A nanobody against Actinomycetota glutaredoxin

The target is glutaredoxin from Actinomycetota, with the sequence: MHKVTVYTRSGCGLCVTAEQDVERICGELGVEWEVVDVDTDPELRAEYGDRVPVIAIDGKEHGYWRVEEERFRAALV

The starting nanobody, numbered sequentially along the chain, is: QVQLVESGGGLVQAEGSLRLSCLVSGDIFSSASLGWYRQAPGKQREFVARIGAYGTISYADSVRGRFTISKDNSKKTLYLQMGSLQPEDTAVYYCRLQYRGDYWGQGTQVTVSS

Modelled complex:
């Protein structure tokens, strides 16, 4: 079973949309997901802070800024 | 500091029911993603159910149709109603809260006898 991580931060409008999309799609597919605030860890802020939201599947970056739904669903089947 | 306290575990016969509760201290309950996880002896902790921050409810395949997750924002309490319990449901059940941080409860033991 896959696990999805969304790297986000406060005050990020694109992050809200991506979080909602991940929550909806993963809920439909029965896939575990989590949301991680990059500002809680200096290494996460350095890696992702300029590019949030970043969507990872099983620890590997899948996409950023938005969820491309067809491609995202295909990676989780 | 945010604290999560589970309760409601115990010993129950197969096909029985239990209701777990998780009381959360702090103001972040209504804004958080909330979930239940479980860990059987010698196994990795596994996902059971979640209510996401935007209200989406999801279940692991192994519990879908038998367990129901819910919450009461006024009481700051997350619930797991467990029905049709089987011996393989035996585990320590943990409450998890995510809101700018990741918080776990101490766990409550559920034992299902055959």
């Amino acid at each position: 079973m896959h696990k999805v991580t969304v790297y986000t931060r406060s005050g990020c409008g694109l992050c809200v949309t991506a979080e909602q999309d991940v929550e909806r799609i993963c809920g439909e597919l029965g896939v575990e997901w989590e949301v991680v605030d990059v500002d809680t860890d200096p290494e996460l802020r350095a890696e992702y802070g300029d590019r949030v939201p970043v969507i990872a599947i099983d620890g590997k970056e899948h996409g950023y800024w938005r969820v491309e739904e067809e491609r995202f669903r295909a990676a989780l089947v | 500091q945010v604290q999560l306290v589970e309760s409601g575990g115990g010993l129950v016969q197969a096909e029985g029911s239990l209701r777990l509760s998780c009381l959360v201290s702090g103001d972040i309950f209504s804004s958080a993603s909330l979930g239940w996880y479980r860990q059987a002896p010698g196994k990795q902790r596994e996902f059971v159910a979640r209510i996401g921050a935007y209200g989406t409810i999801s279940y692991a395949d192994s519990v879908r149709g038998r367990f129901t997750i819910s919450k009461d924002n006024s009481k700051k309490t997350l619930y797991l109603q467990m029905g049709s319990l089987q011996p393989e449901d035996t585990a320590v059940y943990y409450c998890r809260l995510q809101y700018r941080g990741d918080y776990w409860g101490q766990g409550t033991q559920v034992t299902v006898s055959s």

All structures are computed rather than measured, as is every verdict on whether an edit strengthens binding, weakens it or leaves it alone.

The first variant makes the CDR2 edit Y54Q, which is predicted to diminish binding relative to the parent, here the starting design. The binder's Y54 lies against V16, E19, Q20 and E23 on a target helix, and hydrogen bonds to E19 through its hydroxyl and to E23 through its backbone. With glutamine, the complex cannot be modelled reliably. A flexible, polar side chain probably covers this surface less well than a flat ring.

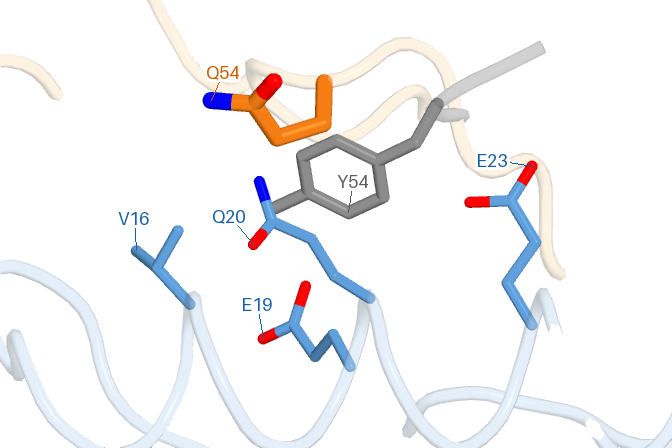
Y54Q beside target V16, E19, Q20 and E23, with the old side chain in gray, the new one in orange and target residues in blue. The close-ups each come from a single predicted structure, whose polar contacts are dashed; the text goes by what most predictions agree on, which may be fewer bonds.

The next variant combines Y54R, G55A and S58L in CDR2, and is predicted to diminish binding. In the parent, Y54 covers the helix, the G55 backbone hydrogen bonds to target E23, and S58 rests on target W33. The variant has no dependable binding geometry. Losing the ring or crowding either small position could be responsible, but the effects cannot be separated.

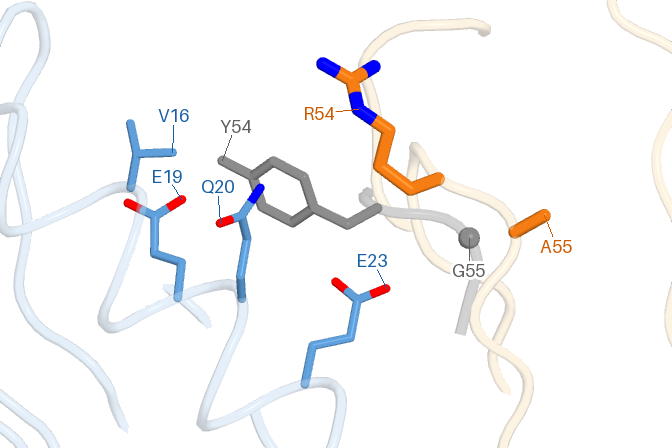
Y54R and G55A near target V16, E19, Q20 and E23, with the variant overlaid on the parent's pose.

R96P, in CDR3, is predicted to diminish binding. The binder's R96 forms salt bridges with target E32 and E34, although it also sits near the like charge of target K3. Proline removes the positive charge and constrains the backbone, and either change might explain why the nanobody's placement becomes uncertain.

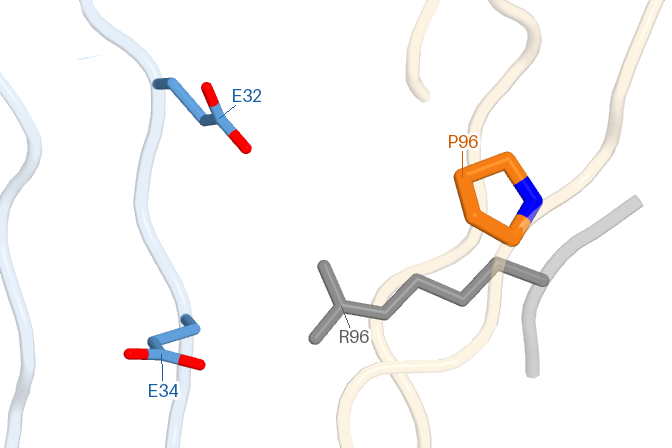
R96P with target E32 and E34.

With Y54H, predicted binding diminishes. Histidine keeps an aromatic ring where tyrosine meets target V16, E19, Q20 and E23, yet no convincing complex emerges. Its ring is smaller and more polar, which suggests that aromaticity alone is not enough for this patch.

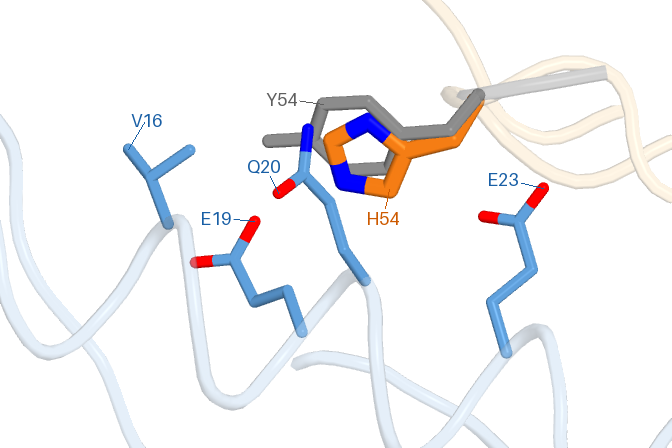
Y54H near target V16, E19, Q20 and E23, superimposed on the parent's pose.

The CDR1 edit S33N is predicted to boost binding. The binder's S33 has no consistent contact with the target, while the longer asparagine just reaches target E23, W33 and V35. It may fill a little space at the interface, though such light contacts do not fully explain the gain. This variant becomes the parent.

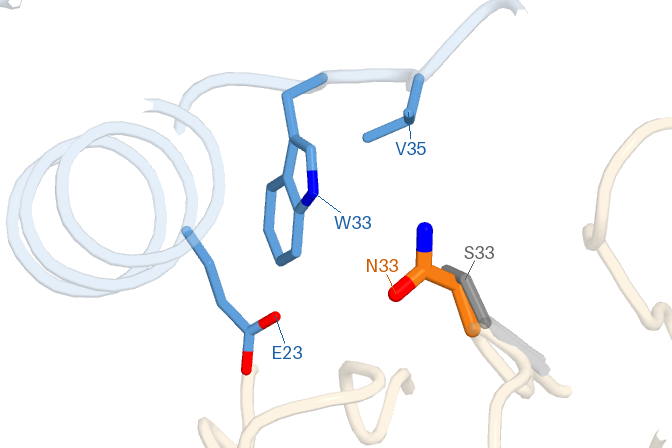
The binder's S33N edit with target E23, W33 and V35.

R96P, now made on the N33 parent, is predicted to diminish binding sharply. In this parent R96 only grazes target E32, yet replacing it again leaves the complex poorly defined. That slight contact hardly accounts for so large a loss, so proline may also be disturbing the shape of CDR3.

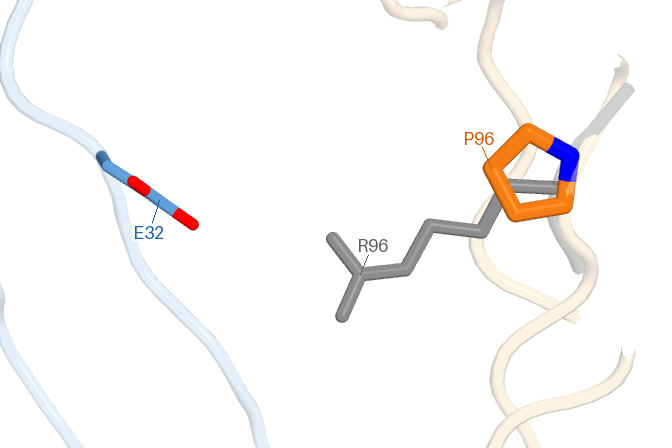
R96P near target E32, with the variant placed on the parent's pose.

Farther along CDR3, R100N is predicted to diminish binding greatly. The binder's R100 hydrogen bonds to target S10 and lies against target D37, with which it forms a salt bridge. The asparagine variant finds no reliable position on the target. Asparagine can still hydrogen bond, but it is short and neutral, so arginine's reach and charge are probably what this site needs.

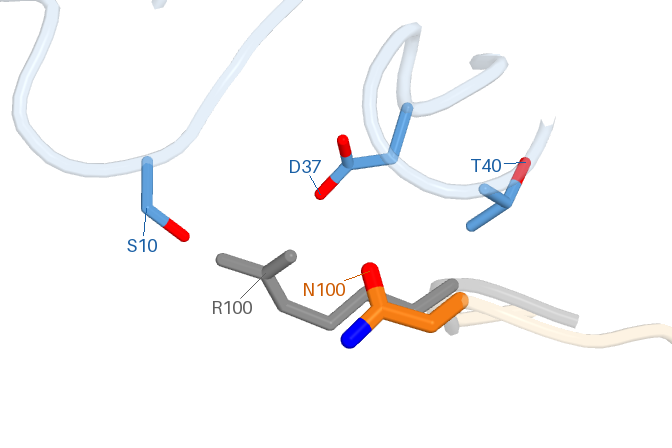
R100N near target S10, D37 and T40, overlaid on the parent's pose.

Making R50D, Y54T and R100T together is predicted to diminish binding by a wide margin. The edits replace the CDR2 arginine that lies on target W33, the ring on the helix and the CDR3 arginine paired with target D37. R50D also puts a negative charge near an acidic surface. No trustworthy arrangement remains, and the loss cannot be assigned to any one edit.

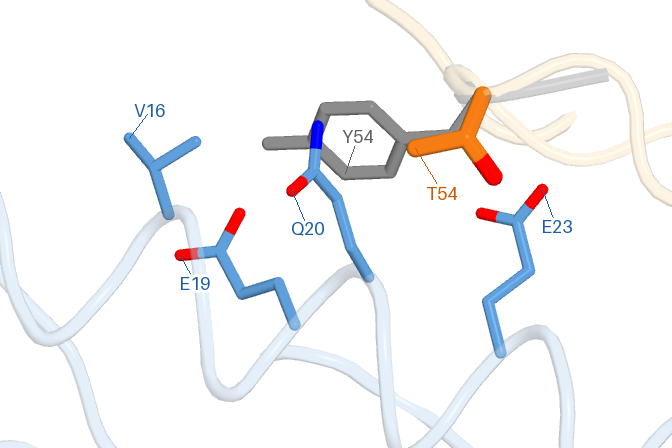
Y54T near target V16, E19, Q20 and E23, with the variant superimposed on the parent's pose.

Back in CDR2, S58H is predicted to diminish binding. The parent's serine lightly touches target G27 and W33, and with histidine the binding geometry becomes doubtful. The space beside the end of the target helix may be too tight for a ring.

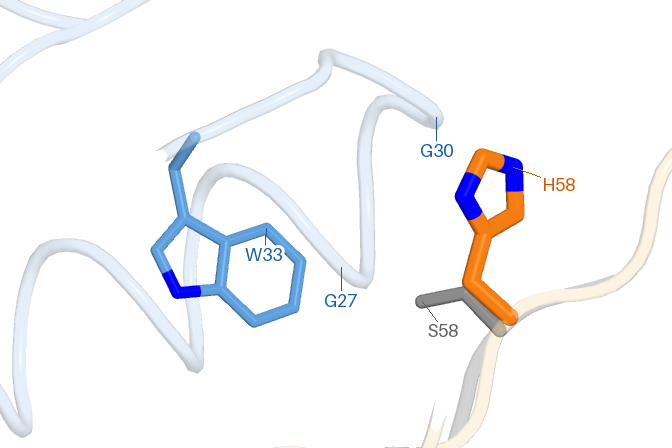
S58H with target G27, G30 and W33.

Y54P is predicted to diminish binding severely, and yields no credible complex. Proline gives up the broad contact with target V16, E19, Q20 and E23 and the hydrogen bond to E19. It also lacks a backbone NH, so it probably disrupts the way this CDR2 turn hydrogen bonds to E23.

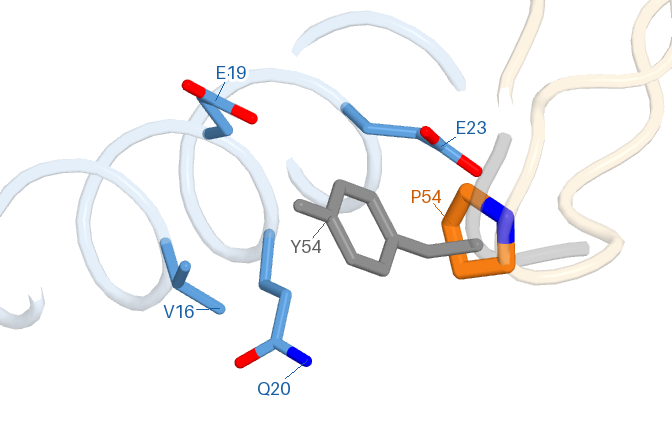
Y54P near target V16, E19, Q20 and E23, placed on the parent's pose.

The CDR3 edit Q98E is predicted to diminish binding. The binder's neutral Q98 brushes target E34, and glutamate puts a negative charge close to that same acidic residue. Since the two side chains are nearly identical in shape, repulsion is the likely cause.

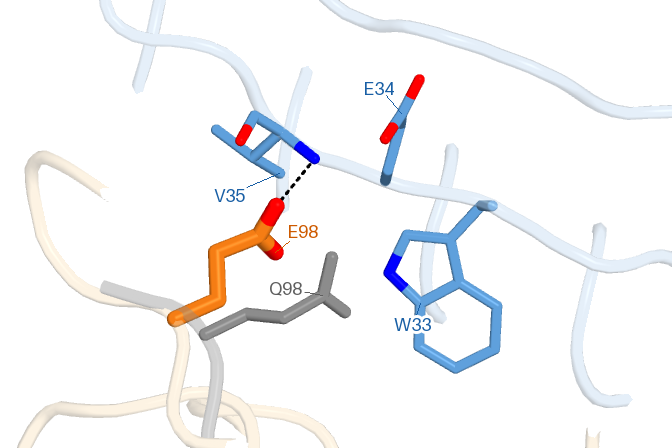
Q98E with target W33, E34 and V35.

R50L, in CDR2, is predicted to boost binding. Both arginine and leucine lie against target W33, but with leucine the neighbouring binder residues make new contacts: framework Y37 and F47 pack against target E32, and T56 against W33. A compact hydrophobic side chain seems to suit the tryptophan and let the surfaces settle closer. The positive charge at this position is dispensable, and L50 joins N33 in the parent.

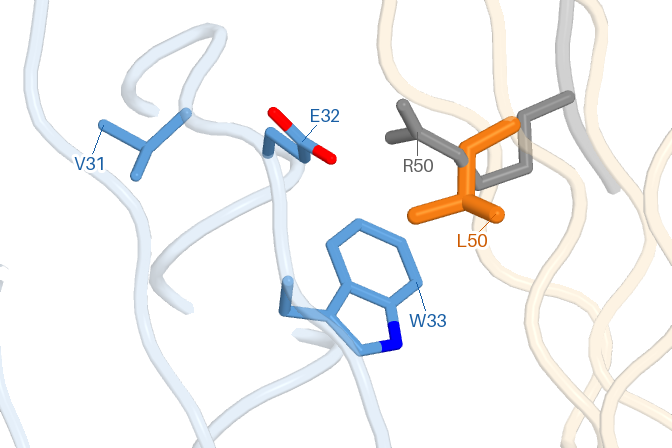
R50L with target V31, E32 and W33.

Y54F leaves predicted binding essentially unchanged. In the current parent, Y54 contacts target Q20 and E23 and no longer hydrogen bonds to E19. Phenylalanine covers V16, E19, Q20 and E23 and keeps the backbone hydrogen bond to E23. Together with the earlier edits here, this suggests that the six-membered ring matters and the hydroxyl does not. The parent keeps Y54.

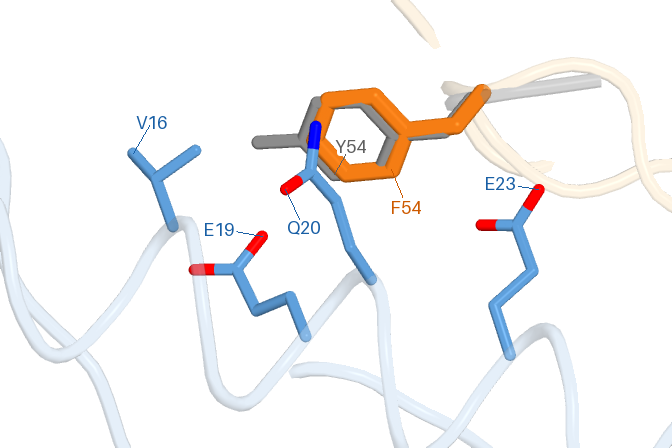
Y54F with target V16, E19, Q20 and E23.

The CDR2 edit Y59S is predicted to boost binding. Tyrosine and serine each make only glancing contact with target G30, so the contacts do not explain the result. An indirect effect on the conformation of CDR2 is possible. S59 is carried forward with N33 and L50.

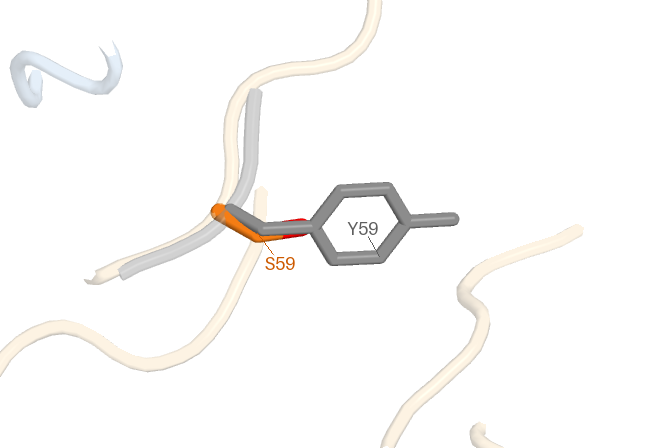
Y59S, with no target residue close enough to be drawn.

Together, the CDR2 edits L50M, Y54F and T56Y are predicted to boost binding. M50 keeps leucine's contact with target W33 and extends to E32, while F54 spreads over V16 and E19 as well as Q20 and E23. Y56 gives up threonine's side-chain hydrogen bond to target E23, but keeps the backbone bond and lies against both E23 and R24. Elsewhere, the binder's R96 regains its salt bridge with E32.

Broader packing plausibly accounts for the gain. Y54F alone was neutral on an earlier parent, which hints at a role for the other edits, but neither is tested by itself. All three enter the parent.

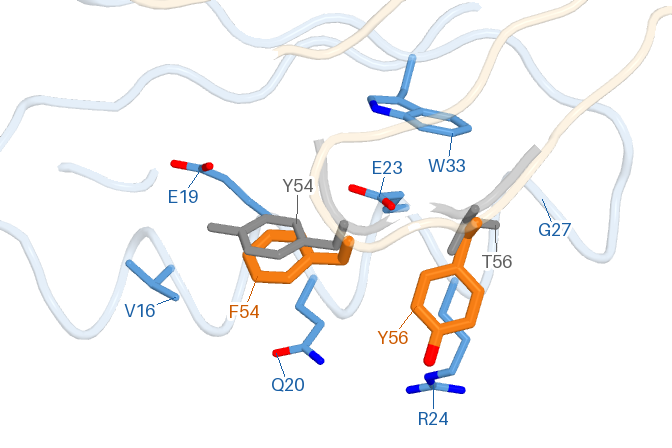
Y54F and T56Y with target V16, E19, Q20, E23, R24, G27 and W33.

S58T is predicted to leave binding about the same. In this parent, S58 hydrogen bonds to the backbone of target C26 and V31 and rests on W33. Threonine instead bonds to the G27 backbone and to W33, and packs against G27, G30 and V31. The binder's N33 gains packing on target W33, while M50 loses its contact with E32 and R96 its salt bridge there. The gains and losses appear to cancel, and S58 stays.

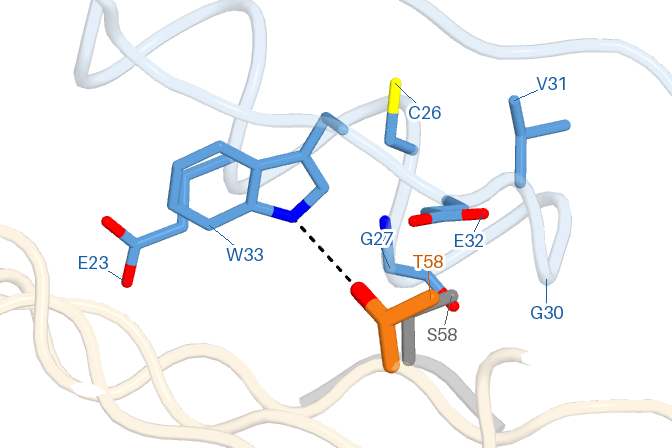
S58T with target E23, C26, G27, G30, V31, E32 and W33.

S59T makes little difference to predicted binding. Like serine, threonine only skims target G30, so its extra methyl group seems neither to help nor to obstruct. The parent keeps S59.

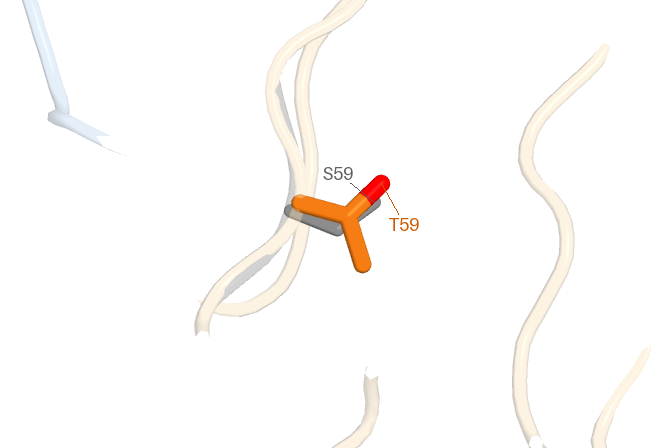
S59T, with no target residue near enough to appear.

The best design carries S33N, R50M, Y54F, T56Y and Y59S. It has a confidently modelled interface and is predicted to bind far better than the starting nanobody. Its sequence is: QVQLVESGGGLVQAEGSLRLSCLVSGDIFSSANLGWYRQAPGKQREFVAMIGAFGYISSADSVRGRFTISKDNSKKTLYLQMGSLQPEDTAVYYCRLQYRGDYWGQGTQVTVSS

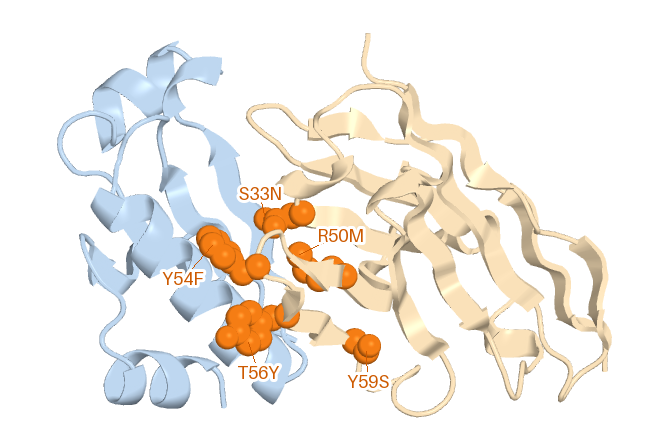
The final complex, with the target in pale blue, the binder in pale orange and the side chains that differ from the start as orange spheres.

On this target, the predictions favor a binder whose CDR2 covers the helix from V16 to R24 and the neighbouring strand around W33. The binder's backbone at positions 53 to 56 hydrogen bonds to target E23. Position 54 needs a broad ring, phenylalanine or tyrosine, and tyrosine at 56 extends the packing to target R24, although it is tested only in combination. Position 50 does best with leucine or methionine against target W33, with framework Y37 and F47 alongside on target E32. Position 58 suits a small hydroxyl side chain that can reach the target backbone. Asparagine at binder position 33 and serine or threonine at 59 are also favored, for less clear reasons.

In CDR3, the predictions favor arginine at 96, facing target E32 and E34, and at 100, facing target D37 and S10. Between them, neutral Q98 lies against target E34 and hydrogen bonds to the V35 backbone. They argue against proline at 54 or 96, glutamine or histidine at 54, a bulky side chain at 58, a negative charge at 98 and a short, neutral replacement for R100.